Target, a winged helix-turn-helix domain-containing protein from Methylococcaceae: MNKPYQTTAQQREILFSHLLAHHRITTLEARTKLDILHPAGRILELRKDGKNIHTYWTTQETPKGKHRIACYVLLSGGSNE

Starting nanobody (both chains numbered sequentially): QVQLVESGGGLVQAGGSLRLSCAASGFSSTYYIMGWYRQAPGKEREFVAAINGRNGGPYYADSVKGRFTISRDNAKNTVYLQMNSLKPEDTAVYYCAVHLFGSGKPSKSNDYWGQGTQVTVSS

The predicted pose of the binder on its target:
Amino acid sequence: MNKPYQTTAQQREILFSHLLAHHRITTLEARTKLDILHPAGRILELRKDGKNIHTYWTTQETPKGKHRIACYVLLSGGSNE
Amino acid sequence: QVQLVESGGGLVQAGGSLRLSCAASGFSSTYYIMGWYRQAPGKEREFVAAINGRNGGPYYADSVKGRFTISRDNAKNTVYLQMNSLKPEDTAVYYCAVHLFGSGKPSKSNDYWGQGTQVTVSS
């Protein structure tokens, strides 16, 4: 059975929906919960689209050890238009 | 051309209810998020509630959960915000917004805003 592919537009929609609901998402969460392999690129596109998203860095424990991982936070009501 | 028409604002006593509506036209994308933001005098605009056009899933700010309900009429691209148990701190201009995602490259032209409707909650 072939899995449907998410388009980049769909990935941006899914990420923004998560940020509206939860205010933040880490790279690990985007990959594991949302099946978005390249969240940094989607976040850059959302920022270019005017979304008020800031990147903070945090330490996450993964099966391969401790890593610095991006945390994306939606600020000031979601859109700065 | 995308147009948003808001209605339903007004003056209400604390504990009362209002229903806002927002009719959208001029887009056909299945990838959109449509909802409400609000801005009180001297404060930044803040998210209130939205609905995902693809799956109907609602999103709420923590400050309105349990009191506000967002819904939509799928046939008319109209979103409703039922506001119950209103408090004076809910006083703000409420803006309808639609975020489009399926019309090509990201740009500011993918976010559309209504003119705003005043909600005033007196104590």

All structures and effects described here were predicted by computer, and none was measured.

## Mutant 1

With Y to R at position 59, F to P at 101 and P to Y at 106, the predicted complex was far looser than with the starting nanobody. In CDR2, Y59 had hydrogen-bonded to target S17 and packed against A21. In CDR3, F101 had covered target R12, E13 and F16, while P106 met R12 and E45. No reliable pose emerged, so no single replacement could be blamed.

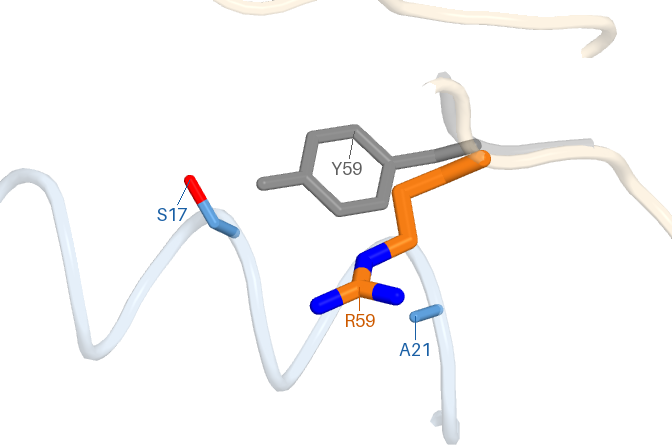
Y to R at position 59, overlaid on the earlier pose near target S17 and A21, with the old side chain gray, the new one orange and target residues blue. Only one of the repeated predictions is pictured each time, with dashes for its possible hydrogen bonds; the text counts only contacts that most of the models share.

## Mutant 2

After I to Y at position 33, A to E at 50 and Y to L at 59, predicted binding deteriorated sharply. CDR1's I33 had rested on target S17 and L20, and CDR2's A50 had grazed L20. A bulky ring or a charge may have suited that greasy spot poorly, but the model gave no dependable placement to check.

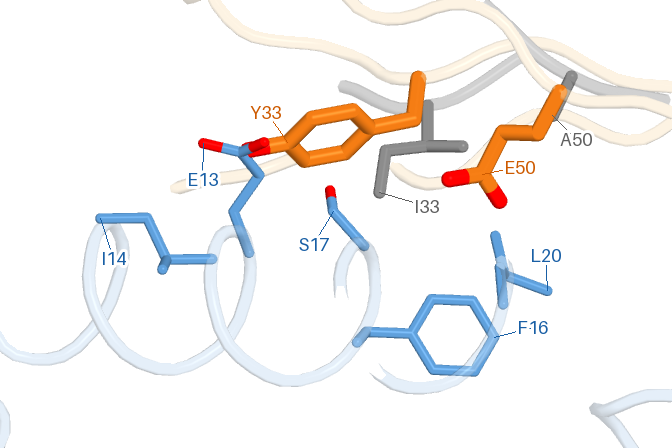
I to Y at position 33 and A to E at 50, overlaid on the earlier pose near target E13, F16, S17 and L20.

## Mutant 3

Taking on Y to H at position 31, N to K at 52 and R to Y at 54 brought a predicted loss of binding. In CDR1, H31 traded packing on target Q10 for a hydrogen bond to E13. In CDR2, K52 merely packed on target E13, where N52 had hydrogen-bonded to E13 and S17, and Y54 lost R54's salt bridge to E13. Those polar losses probably outweighed the gains.

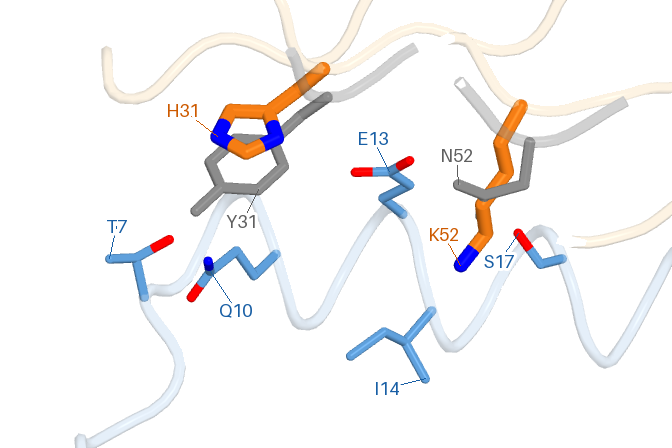
Y to H at position 31 and N to K at 52, with target Q10, E13 and S17.

## Mutant 4

Following Y to Q at position 31, S to L at 107 and K to E at 108, computed affinity decreased. Q31 gave up the packing on target Q10. CDR3's S107 and K108 had lightly touched target D49, and both replacements left it. The whole pose shifted, pulling binder I33 off target S17 and L20, so the cause was hard to localize.

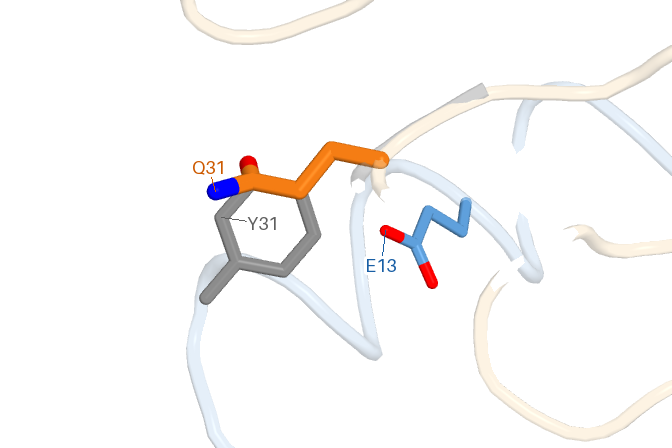
Y to Q at position 31 near target E13, with the old binder overlaid on the new pose.

## Mutant 5

Put simply, Y to L at position 59 alone made the binder stick more tightly in the prediction. Leucine gave up tyrosine's hydrogen bond to target S17 but still packed there, and met L20 in place of A21. Hydrophobic contact apparently counted for more than the hydroxyl. This became the best design so far, suggesting that mutant 2 had suffered from its other replacements.

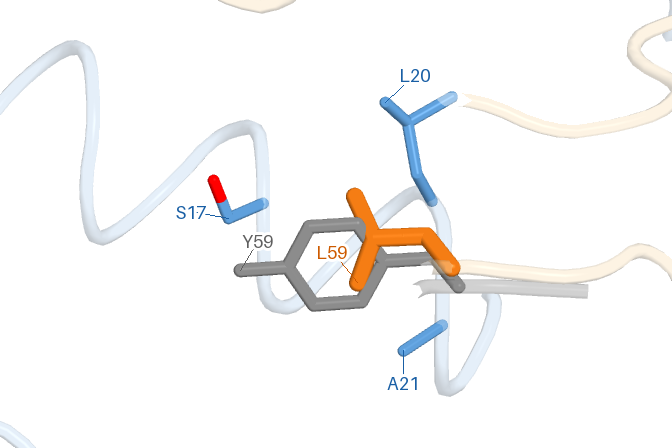
Y to L at position 59, with target S17, L20 and A21.

## Mutant 6

With S to D at position 103, the modelled complex was looser than with the best design so far. Neither side chain at this CDR3 position made lasting contact with the target. Binder P106 lost its packing on target E45, hinting at a loop adjustment, but the contacts gave no direct explanation.

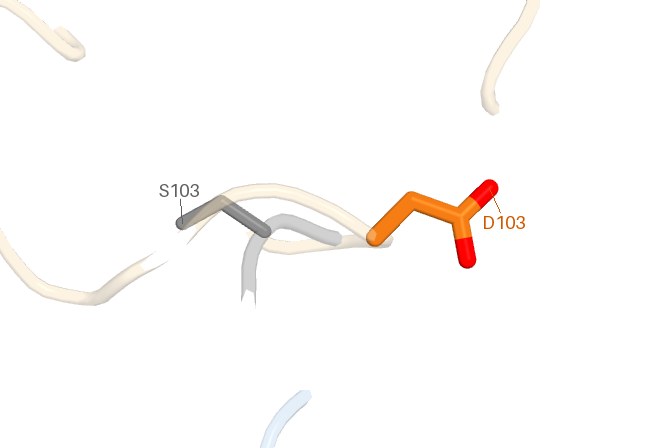
S to D at position 103, with no target residue close enough to draw.

## Mutant 7

After F to L at position 101, predicted binding deteriorated greatly. The phenylalanine ring had reached across target R12, E13, F16 and L46, whereas leucine kept only E13 and F16. Being hydrophobic was apparently not enough, and the site seemed to need the ring's reach and flat shape.

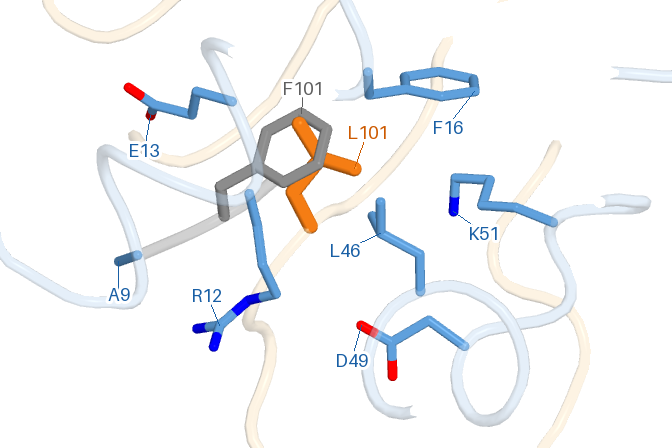
F to L at position 101, with target R12, E13, F16 and L46.

## Mutant 8

Giving the binder F to E at position 101 resulted in a large predicted loss of binding, and no trustworthy pose. Although target R12 offered a possible charge partner, glutamate would have replaced the ring's packing with a negative charge beside target E13 and the nonpolar F16, probably a poor exchange.

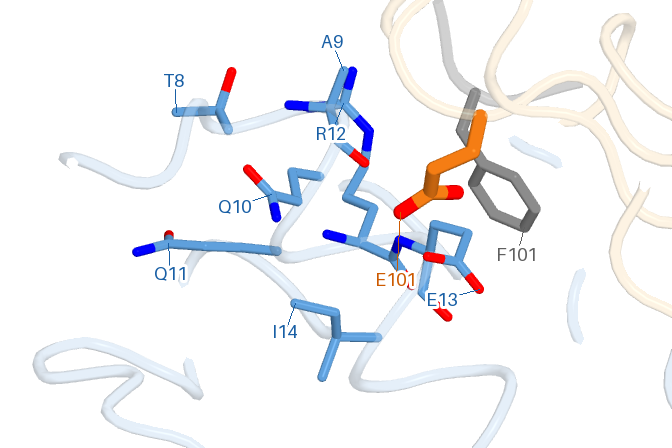
F to E at position 101, overlaid on the earlier pose near target A9, R12 and E13.

## Mutant 9

Following S to D at position 107, expected affinity fell below that of the best design so far. There, S107's backbone had hydrogen-bonded to target D49, whereas D107 only brushed K48. A larger side chain may have displaced the loop, with repulsion from target D49 possibly contributing.

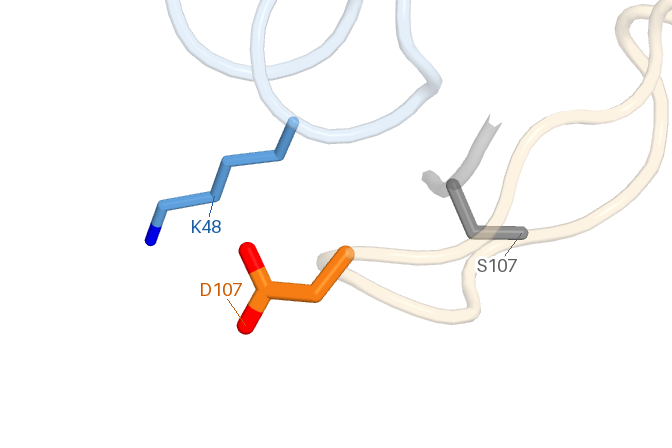
S to D at position 107 near target K48, with the old binder overlaid on the new pose.

## Mutant 10

I to L at position 33 made the binder hold on more tightly in the model. Leucine kept the packing on target E13 and S17 but left L20, and binder N52 lost its hydrogen bond to E13. Meanwhile, binder R54 reached target I14 and L59 reached A21. The different branching perhaps let CDR2 settle better against the helix. This replacement joined L59 in the best design so far.

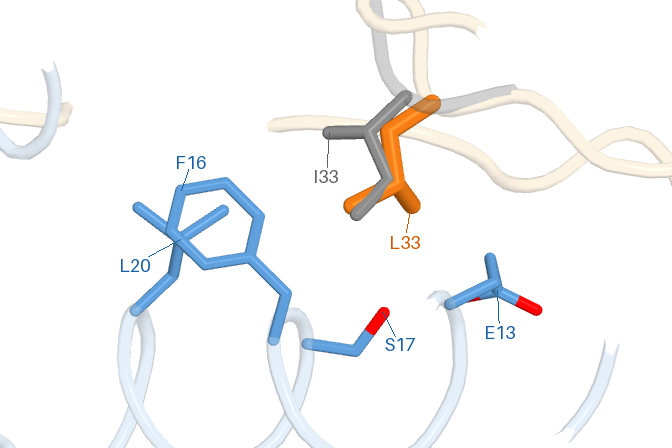
I to L at position 33, with target E13, F16, S17 and L20.

## Mutant 11

With G to S at position 53, S to T at 107 and K to A at 108, the predicted complex was much looser. CDR2's S53 gained only a glancing contact with target E13, T107 lost the backbone hydrogen bond to D49, and A108 no longer brushed K48 or G50. The recently gained contacts with target I14 and A21 also vanished. Any of the replacements could have contributed.

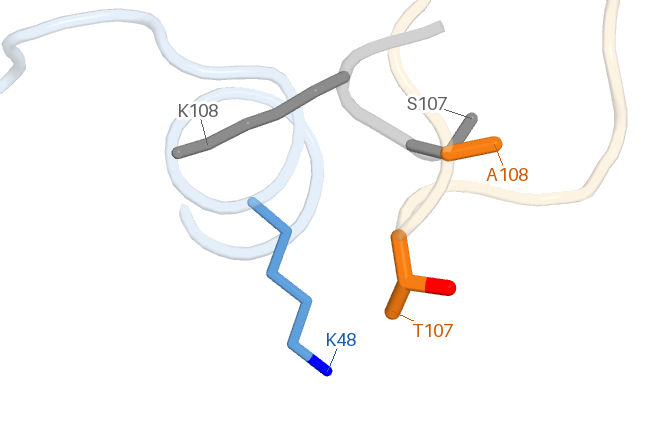
K to A at position 108 and S to T at 107 near target K48, with the old binder overlaid on the new pose.

## Mutant 12

After Y to F at position 31, G to D at 102 and P to H at 106, predicted binding improved, and all three were carried forward. Each kept its predecessor's contacts: F31 packed on target A9 and Q10, CDR3's D102 made a backbone hydrogen bond to R12, and H106 packed on K48. Binder N52 regained its hydrogen bond to target E13. Aspartate may have complemented the positive R12, though no salt bridge appeared and the source of the gain was unclear.

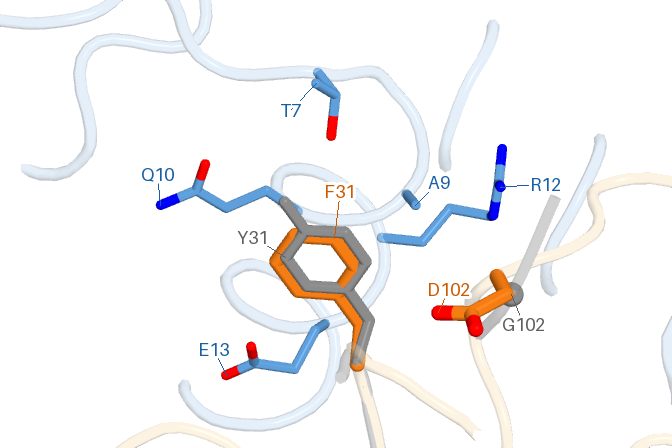
Y to F at position 31 and G to D at 102, with target A9, Q10, R12 and E13.

## Mutant 13

Taking on H to L at position 99 cost the binder a great deal of predicted binding. This CDR3 histidine had packed against both target F16 and K51, but leucine held only F16. Binder N110 also lost its hydrogen bond and packing with target D49. A flat, polar ring probably suited this boundary between aromatic and charged residues better.

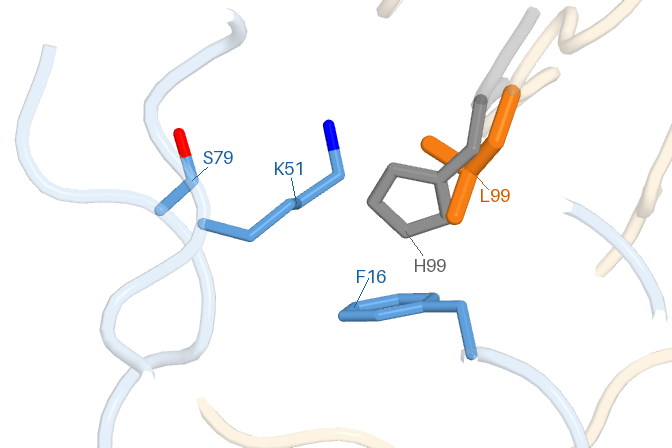
H to L at position 99, with target F16, K51 and S79.

## Mutant 14

Following F to W at position 101, computed affinity dropped steeply. Like leucine, tryptophan kept target E13 and F16 but lost R12 and L46. The backbone hydrogen bonds from binder positions 101 and 102 to target R12 went too. With smaller and larger side chains both faring badly, the site appeared closely matched to phenylalanine.

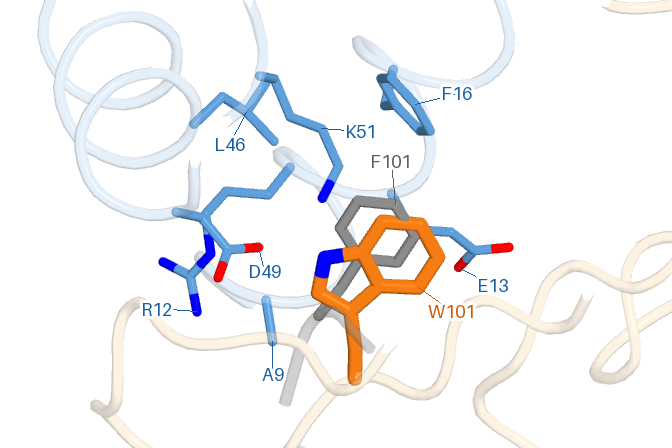
F to W at position 101, with target R12, E13, F16 and L46.

## Mutant 15

L to Y at position 100 made the binder stick far less tightly in the prediction, leaving no credible pose. L100 had only skimmed target D49, so its contacts did not explain the drop. It may have helped shape the CDR3 loop between H99 and F101.

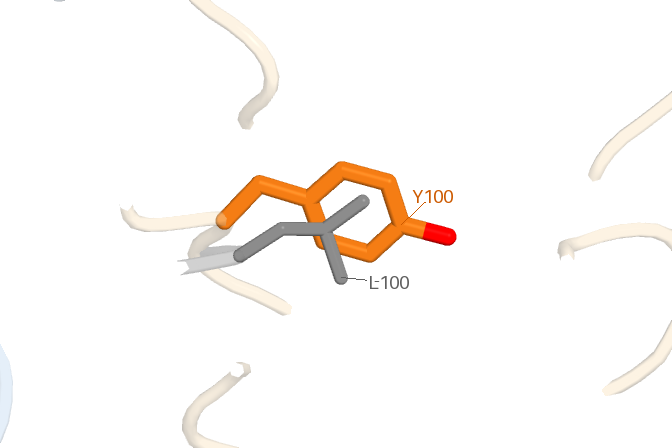
L to Y at position 100, with no target residue close enough to draw.

## Mutant 16

With L to Q at position 33, F to K at 101 and N to Y at 110, the modelled complex was far looser and its pose uncertain. L33 had packed on target S17, and CDR3's N110 had hydrogen-bonded to D49. Losing F101 could have been enough, given the earlier mutants, so little could be concluded about the other positions.

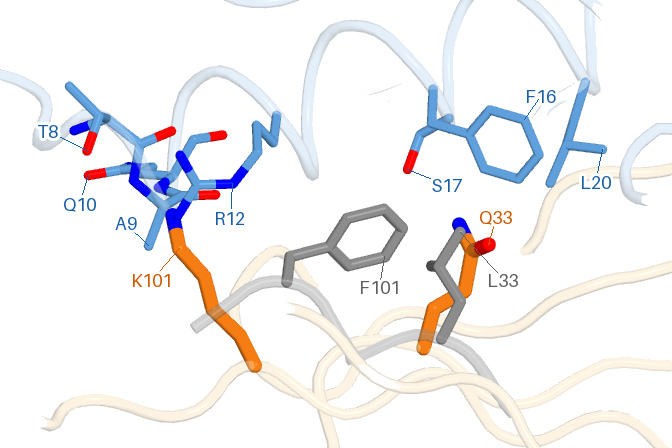
F to K at position 101 and L to Q at 33, overlaid on the earlier pose near target R12, F16, S17 and L20.

## Mutant 17

After F to Y at position 31, predicted binding remained comparable, and F31 was retained. Both rings packed on target A9 and Q10, so the hydroxyl seemed to matter little. This reversal suggested that mutant 12 owed its gain to D102, H106 or both.

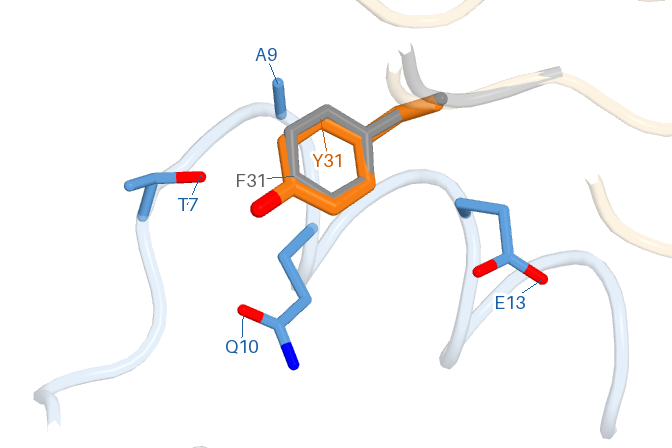
F to Y at position 31, with target T7, A9, Q10 and E13.

## What the predictions favored

Mutant 12 was the best overall, carrying F31, L33, L59, D102 and H106. It had a confidently modelled interface and was predicted to bind far better than the starting nanobody.

Final sequence: QVQLVESGGGLVQAGGSLRLSCAASGFSSTFYLMGWYRQAPGKEREFVAAINGRNGGPLYADSVKGRFTISRDNAKNTVYLQMNSLKPEDTAVYYCAVHLFDSGKHSKSNDYWGQGTQVTVSS

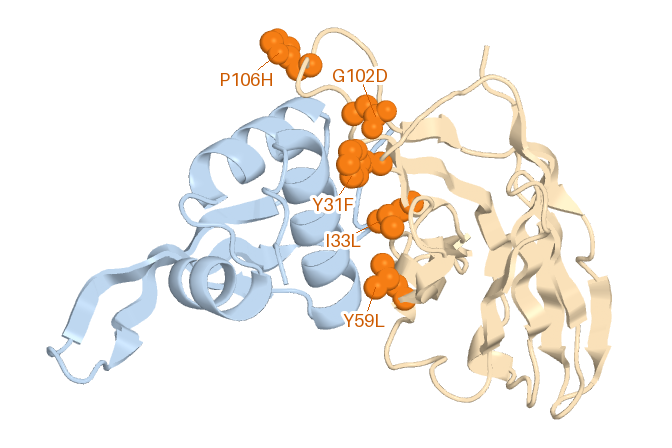
The final complex, with the target pale blue, the binder pale orange and side chains that differ from the start as orange spheres.

Above all, the predictions favored phenylalanine at binder position 101, against target R12, E13, F16 and L46, and histidine at 99, against F16 and K51. Along the target helix from A9 to A21, they favored leucine at binder positions 33 and 59 and accepted either F or Y at 31. D102 and H106 were supported only as a pair.

Polar contacts surrounded this core: binder N52 with target E13, N110 with D49, and D111 with K51. The binder's framework also contributed, with F47 on target L20, and E44, R45 and W113 along the target's tail.

The predictions argued against resizing or charging binder position 101, putting leucine at 99 or tyrosine at 100, and adding aspartate at 103 or 107. Even CDR3 positions with little target contact proved sensitive, so the safer course was to preserve that loop and refine the hydrophobic packing beside it.